# Mutating a nanobody against a Hyphomicrobiales DNA-packaging protein

The target is a DNA-packaging protein from Hyphomicrobiales, or possibly one domain of it.

Target sequence: MTALTDFKGQLNITDDEADDAVLTRMITDALDHTGSAIGADAQLSYDELPGGLRRAVLMLAAHFFENREAVLVGVGTNELPFGYADLIAPHRKWVF

The site combines two stretches of the target. One, from Ile38 to Arg55, includes a loop bearing Ala40, Asp41, Ala42, Gln43, Leu44 and Ser45, followed by Glu48, Leu49, Pro50 and Gly51. The other runs from helical Pro90 and His91 into a terminal loop carrying Arg92, Lys93, Trp94 and Phe96.

The binder is a 112-residue nanobody, numbered sequentially rather than by an antibody scheme.

Starting design: EVQLVESGGGLVQAGGSLRLSCVASGIIIIDLQMAWYRQPPGNERDWVATIRGSRTLYADSVKGRFTVSRDNAKNTLYLQMNSLEPEDTATYYCWDLEYRIWGQGTLVTVSS

Predicted complex (target, then binder):
């Protein structure tokens, strides 16, 4: 809910420009990726996150949105967005 | 139930010091990765400092001025804030990665 509104704001799109279900899936995929990357034991919820993690999730979801169109034309990318690693680093579970 | 309760905030002049406390109940914090966050007025909760075991890490903006620590016997996390600046004005929260529950926070106001 707050995630979808924030995501549309970041993409600078109106409600009529994209399917909410598609955007929600991109947010969910970004939450799952970010949870794995920081070592969270349970699935992340956008609303419970600190600001840096929210920004990281939206950045990654926007990356998926841009590259989804590239994949449709047969051009794929596995690159993470510039700055994503820096946003999540403070929140990563430490390994001893 | 798991609760985190922050306290120790207040009004302080620039250059001053405060010590914040975060008392945990319902869990034992010794095995957790605990962190301090702060939310300036009209902004998001930004990371300040992290502690797990004996390891600490600080945001660049607070390095050398803030020290995170804990008292395991009291199940309490601390943030010692020295050389406070007006940009440190915020509501301060503690938080952990496993339970991800926010308390009410404690307001710190630094006047010039």
């Amino acid at each position: 809910m707050t995630a979808l509104t924030d995501f549309k704001g970041q993409l600078n799109i109106t409600d009529d420009e994209a399917d909410d279900a598609v955007l929600t899936r991109m947010i969910t995929d970004a939450l799952d990726h970010t949870g794995s990357a920081i070592g969270a034991d349970a699935q992340l919820s956008y609303d419970e996150l600190p600001g840096g993690l929210r920004r990281a999730v939206l950045m990654l979801a926007a990356h998926f949105f841009e590259n989804r169109e590239a994949v449709l034309v047969g051009v794929g990318t596995n690159e993470l967005p510039f700055g994503y690693a820096d946003l999540i680093a403070p929140h990563r579970k430490w390994v001893f | 139930e798991v609760q985190l309760v922050e306290s120790g905030g207040g009004l302080v002049q620039a250059g001053g010091s405060l010590r914040l406390s975060c008392v945990a109940s319902g869990i034992i914090i010794i095995d957790l990765q605990m962190a301090w966050y702060r939310q300036p007025p009209g902004n998001e909760r930004d990371w300040v400092a992290t502690i797990r075991g004996s390891r600490t890490l600080y945001a660049d903006s607070v390095k050398g001025r803030f020290t995170v620590s804990r008292d395991n016997a009291k199940n309490t996390l601390y943030l010692q804030m020295n050389s406070l600046e007006p940009e440190d004005t915020a509501t301060y929260y503690c938080w952990d990665l496993e339970y991800r529950i926010w308390g009410q926070g404690t307001l710190v106001t630094v006047s010039s």

Its CDR3 lies along the first stretch, CDR1 and CDR2 meet the terminal loop, and framework residues sit against the target's Pro50, Gly51, Pro90 and His91. Every structure and outcome here is a computational prediction, not an assay result. Each round mutates the running best and is compared with it.

## Round 1: L97I

L97I, in CDR3, makes the modelled interaction weaker. The binder's Leu97 packs against the target's Lys93. Isoleucine keeps that contact and adds target Ile38, but framework Trp47 loses its packing against target His91. Branching closer to the backbone may shift how the nanobody sits, so a local gain need not help the whole interface.

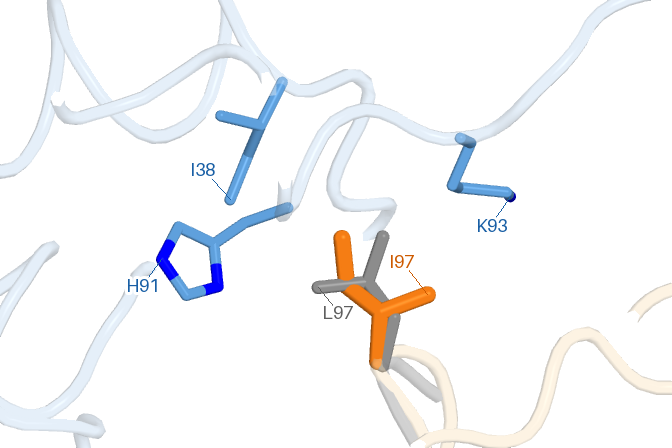
L97I near target Ile38, His91 and Lys93, with the old side chain gray, the new one orange and target residues blue. These views use one predicted model apiece and draw its polar contacts as dashes; the description keeps to bonds found in a majority of the models.

## Round 2: L97E

L97E is predicted to be strongly deleterious. Leucine's packing against target Lys93 gives way to a complex that cannot be placed with confidence. Glutamate might seem a natural partner for lysine, but much of a lysine side chain is hydrocarbon, and this position probably needs a nonpolar surface.

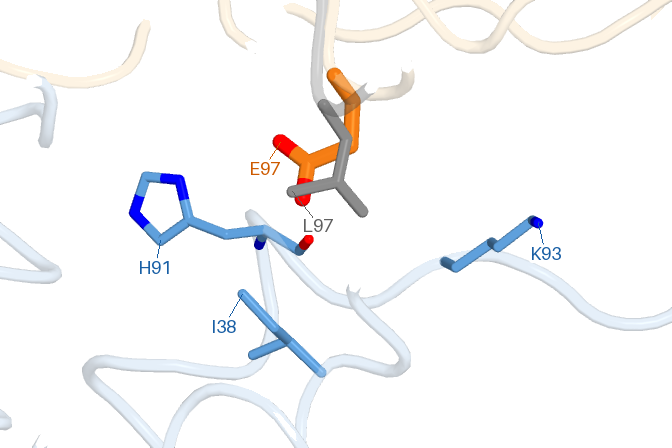
L97E laid onto the earlier design's pose, with target Ile38, His91 and Lys93.

## Round 3: R100N

With R100N, in CDR3, the nanobody is a much poorer predicted binder. Its Arg100 hydrogen-bonds to the backbone of target Ala42 and Gln43, packs against Leu44 and Glu48, and forms a salt bridge with Glu48. The asparagine variant has no reliable pose. Although polar, asparagine may be too short to reach that backbone.

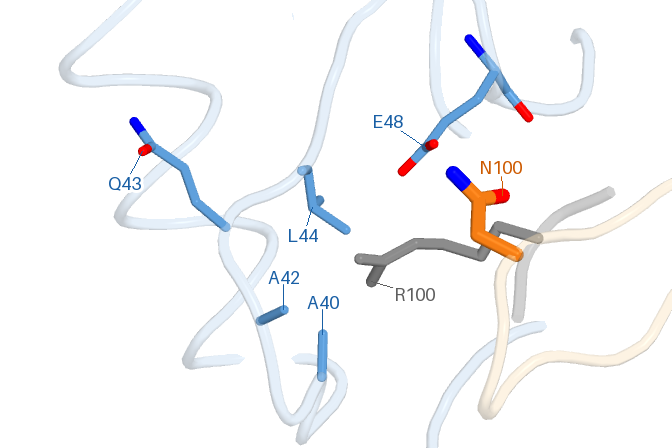
R100N laid onto the earlier design's pose, with target Ala42, Gln43, Leu44 and Glu48.

## Round 4: I30S

I30S, in CDR1, outperforms the starting design in silico. Neither isoleucine nor serine touches the target consistently, so direct contacts do not explain the gain. An effect on the shape of CDR1 is possible but unproven. I30S is carried forward in the running best.

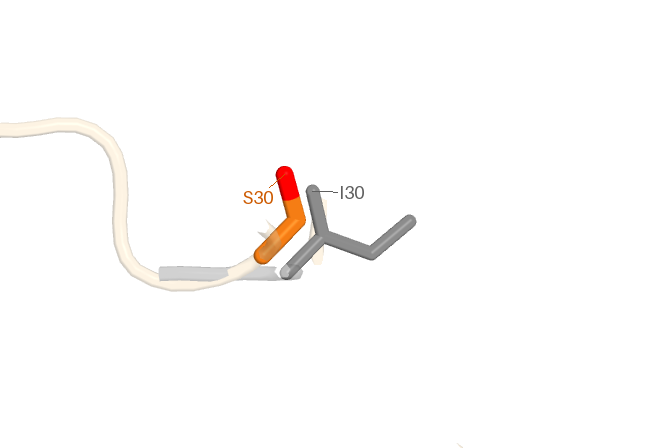
I30S, with no target residue close enough to be drawn.

## Round 5: L57M

L57M, in CDR2, is predicted to be neutral. Leucine and methionine both pack against the target's Trp94, and either similarly sized nonpolar side chain seems adequate beside its ring. The running best keeps Leu57.

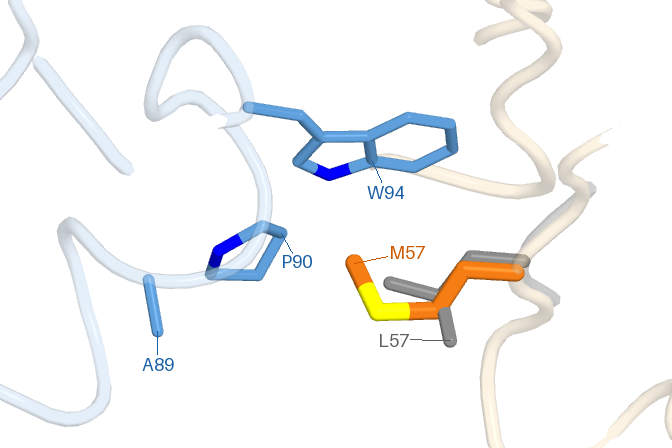
L57M near target Ala89, Pro90 and Trp94.

## Round 6: T50F

The modelled interaction gets much weaker with T50F, also in CDR2. The binder's Thr50 packs against target Trp94, whereas the phenylalanine variant yields no dependable pose. Aromatic rings often pack well together, but here the added ring probably takes up room that the tryptophan needs.

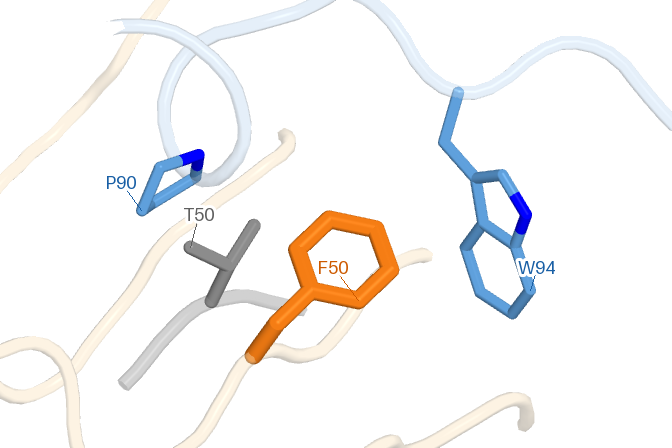
T50F beside target Pro90 and Trp94.

## Round 7: R100Q

R100Q leaves predicted binding about the same. Arginine's salt bridge to target Glu48 and its hydrogen bond to the Ala42 backbone disappear. Glutamine instead bonds to the backbone of target Gln43 and Ser45 and packs against Leu44. Elsewhere, binder Trp95 gains a hydrogen bond to the target's Glu48 backbone, while binder Glu44 loses a salt bridge to target Arg54.

Positive charge therefore looks dispensable at position 100. Glutamine is one methylene longer than asparagine, which may be enough to reach the loop. The running best retains Arg100.

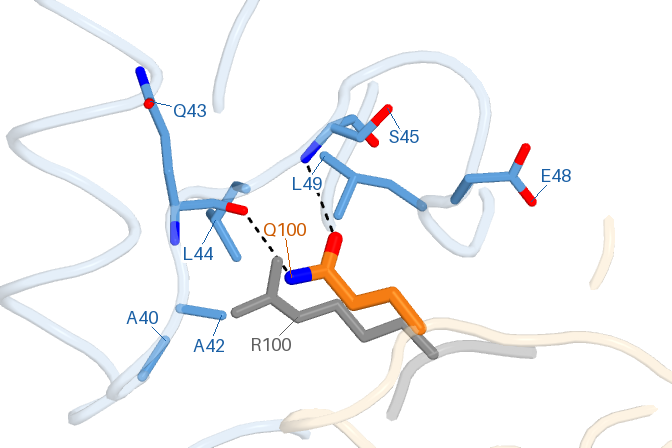
R100Q among target Ala42, Gln43, Leu44, Ser45 and Glu48.

## Round 8: T50Y, R52T, R55N and R100L

Together, T50Y, R52T, R55N and R100L are predicted to be highly deleterious. In the running best, the binder's Thr50, Arg52 and Arg55 surround target Trp94. Both arginines also pack against Phe96, and Arg52 bonds to the Trp94 backbone. The variant has no trustworthy pose.

Tyrosine adds bulk as phenylalanine did, threonine and asparagine shorten the reach of CDR2, and leucine cannot supply Arg100's side-chain hydrogen bonds. Any of these could contribute, and this round cannot separate them.

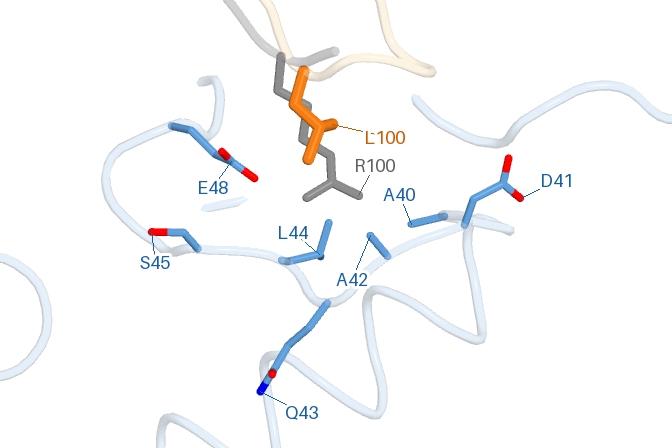
R100L laid onto the earlier design's pose, with target Ala42, Gln43, Leu44 and Glu48.

## Round 9: R100A

R100A underperforms by a wide margin in silico. Where arginine bonds to the target's loop backbone and pairs with Glu48, alanine only grazes Ala42. Binder Trp95 also loses its packing against target Pro50, and binder Arg52 comes close to the like-charged target Lys93.

Some framework contacts appear: binder Glu44 pairs with target Arg55, and binder Arg45 packs against target Pro50. They apparently cannot compensate for releasing the loop.

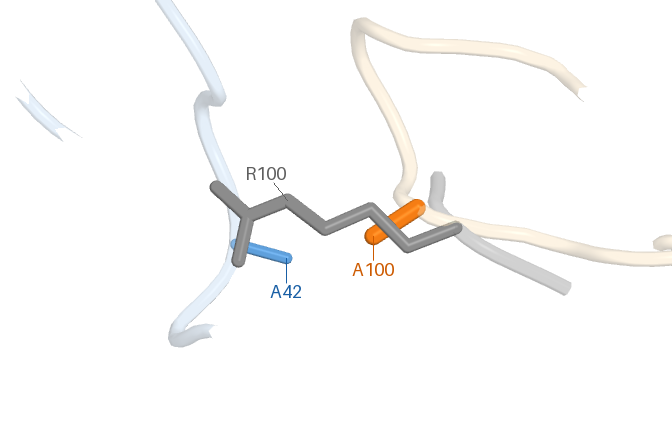
R100A near target Ala42, with the old binder laid onto the new pose.

## Round 10: R100N

R100N, now on the design carrying Ser30, again gives a far poorer predicted binder. Arginine's contacts with target Ala42, Gln43 and Glu48 give way to an uncertain pose. The agreement with round 3 supports the inference that a polar group here also needs sufficient reach.

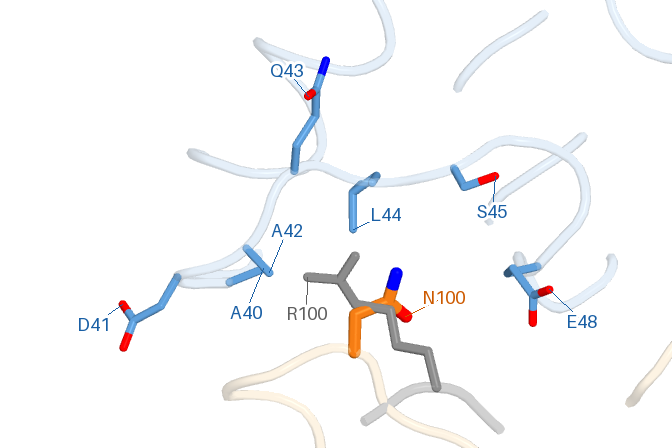
R100N with the target's Ala40 to Ser45 loop and Glu48.

## Round 11: R100Y

R100Y sharply weakens the modelled interaction. Tyrosine packs against target Ala40 but makes none of arginine's backbone hydrogen bonds or its salt bridge. Binder Leu97 also loses the packing against target Ile38 and Ala40 that it has in the running best. Length alone seems insufficient, since a rigid ring cannot position its polar tip as freely as arginine or glutamine can.

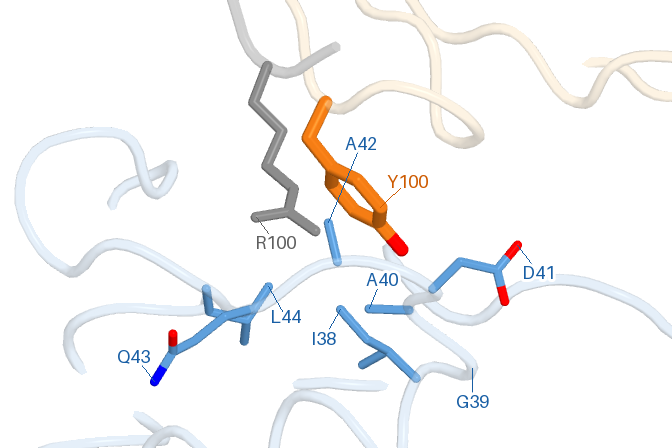
R100Y beside the target's Ile38 to Leu44 stretch.

## Round 12: T50S, L57M, L97I and R100Q

The combination of T50S, L57M, L97I and R100Q is a better predicted binder. The binder's Ser50 and Met57 both keep their predecessors' packing against target Trp94. Ile97 retains leucine's contacts with target Ile38 and Ala40 and adds Leu44 and Lys93. Gln100 again trades arginine's contacts for packing against target Leu44 and hydrogen bonds to the Gln43 and Ser45 backbone.

Binder Trp95 gains packing against target Leu49 and a hydrogen bond to the Glu48 backbone. Less favorably, binder Arg52 approaches target Lys93, and binder Glu44 loses its salt bridge to target Arg54.

CDR3 may now fit more snugly, but no single mutation can take the credit. Alone, L57M and R100Q are neutral, L97I is deleterious on the starting design, and T50S is untested. The effect of a mutation can evidently depend on the others present. All four are carried forward.

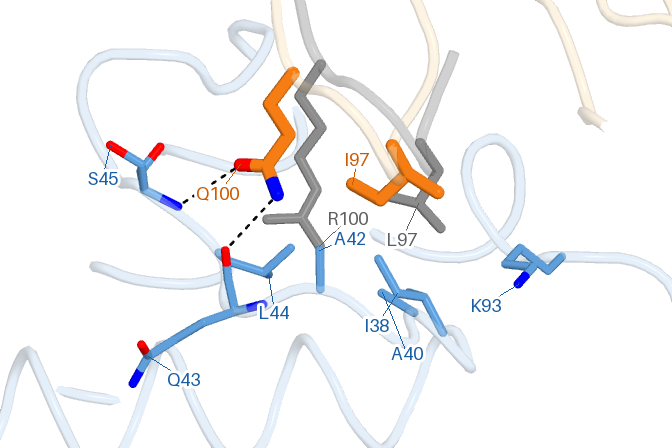
R100Q and L97I among target Ile38, Ala40, Gln43, Leu44, Ser45 and Lys93.

## Round 13: I51V

Predicted binding is essentially unchanged by I51V, in CDR2. Isoleucine and valine each only brush target Trp94, so trimming one carbon probably costs little. Ile51 stays in the running best.

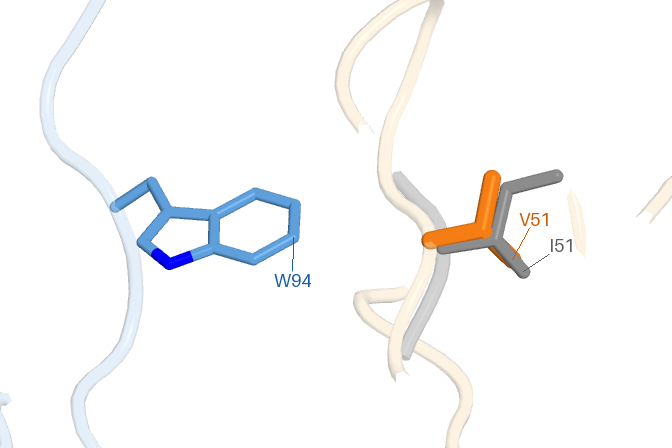
I51V near target Trp94.

## Round 14: R55I

R55I, in CDR2, performs on a par with the running best in silico. The binder's Arg55 packs against target Trp94, while isoleucine packs against both Trp94 and Phe96. This suggests that the position supplies surface for the rings and that its charge matters little. The mutation is not kept.

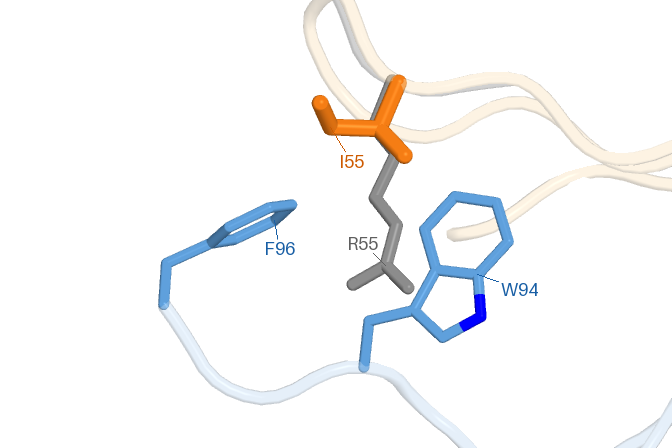
R55I beside target Trp94 and Phe96.

## Round 15: E98I

E98I, in CDR3, is predicted to be very deleterious. In the running best, Glu98 packs against target Ala40, Asp41 and Lys93, hydrogen-bonds to the Asp41 and Ala42 backbone, and forms a salt bridge with Lys93. Isoleucine makes only glancing contact with Asp41, Ala42 and Lys93. Binder Trp95 also loses its contacts with target Glu48 and Leu49, and Ile97 no longer packs against Leu44.

Glutamate's closeness to the negatively charged Asp41 might look like a flaw. Yet it links both stretches of the site, which probably outweighs that repulsion.

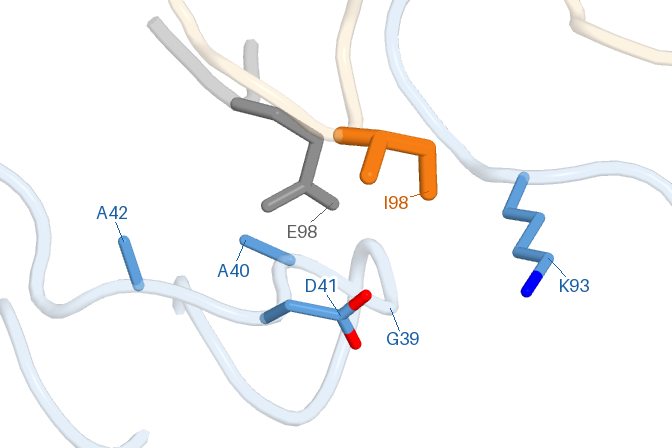
E98I near target Ala40, Asp41, Ala42 and Lys93.

## Round 16: Q33N, S50P, I51T and E98K

Q33N, S50P, I51T and E98K together make the modelled interaction far weaker, and no convincing pose emerges. In the running best, CDR1's Gln33 bonds to the backbone of target Arg92 and Trp94, a reach that asparagine may lack. Proline could distort the binder strand beside Trp94, and threonine makes the marginal contact at position 51 more polar. Lysine at 98 could attract target Asp41 but would repel Lys93. The individual effects remain unresolved.

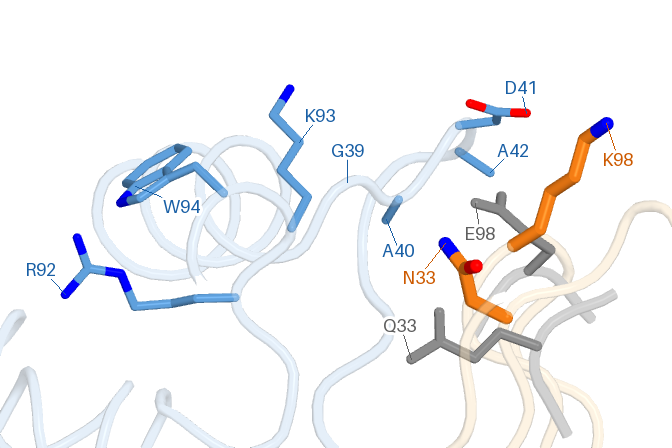
E98K and Q33N with target Asp41, Ala42, Arg92, Lys93 and Trp94.

## The overall best design

The best design comes from round 12 and carries I30S, T50S, L57M, L97I and R100Q. It is a far better predicted binder than the starting nanobody, and its interface is modelled with confidence.

Final design: EVQLVESGGGLVQAGGSLRLSCVASGIIISDLQMAWYRQPPGNERDWVASIRGSRTMYADSVKGRFTVSRDNAKNTLYLQMNSLEPEDTATYYCWDIEYQIWGQGTLVTVSS

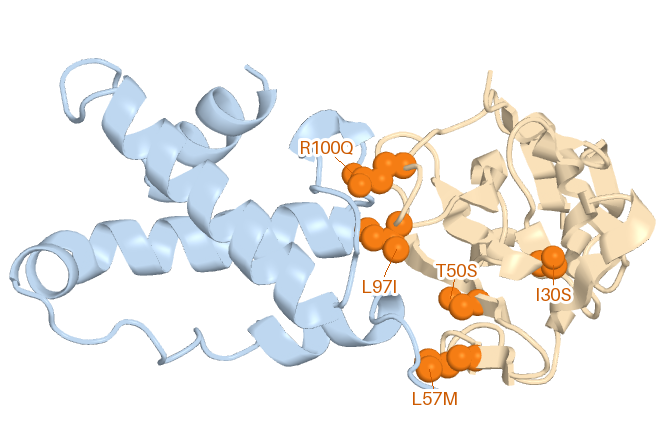
The whole final complex, with the target pale blue, the binder pale orange and side chains that differ from the start as orange spheres.

## What this target wants from a binder

Along the target's Ala40 to Ser45 loop, the predictions favor flexible polar side chains that reach the backbone. Binder position 100 accepts glutamine or arginine, while asparagine, alanine and tyrosine fare much worse. Glutamate at 98 connects this loop to target Lys93 and is best retained. Position 97 suits an aliphatic residue rather than glutamate, with isoleucine favored only as part of the round 12 combination.

Around target Trp94 and Phe96, the models favor serine or threonine at binder position 50 and argue against a bulky ring there. Position 57 accepts leucine or methionine, 55 arginine or isoleucine, and 51 isoleucine or valine. Binder Gln33 and Arg52 hydrogen-bond to this loop's backbone, although neither is tested alone.

The binder's Tyr37, Trp47, Trp95 and Trp102 provide aromatic packing around target Pro50, Pro90 and His91, and its Glu44 and Arg45 meet Gly51. These positions go unmutated, so only the modelled contacts support keeping them. Away from the interface, serine is favored over isoleucine at binder position 30. Overall, the predictions favor preserving backbone hydrogen bonds and close packing over adding bulk or removing every nearby like charge.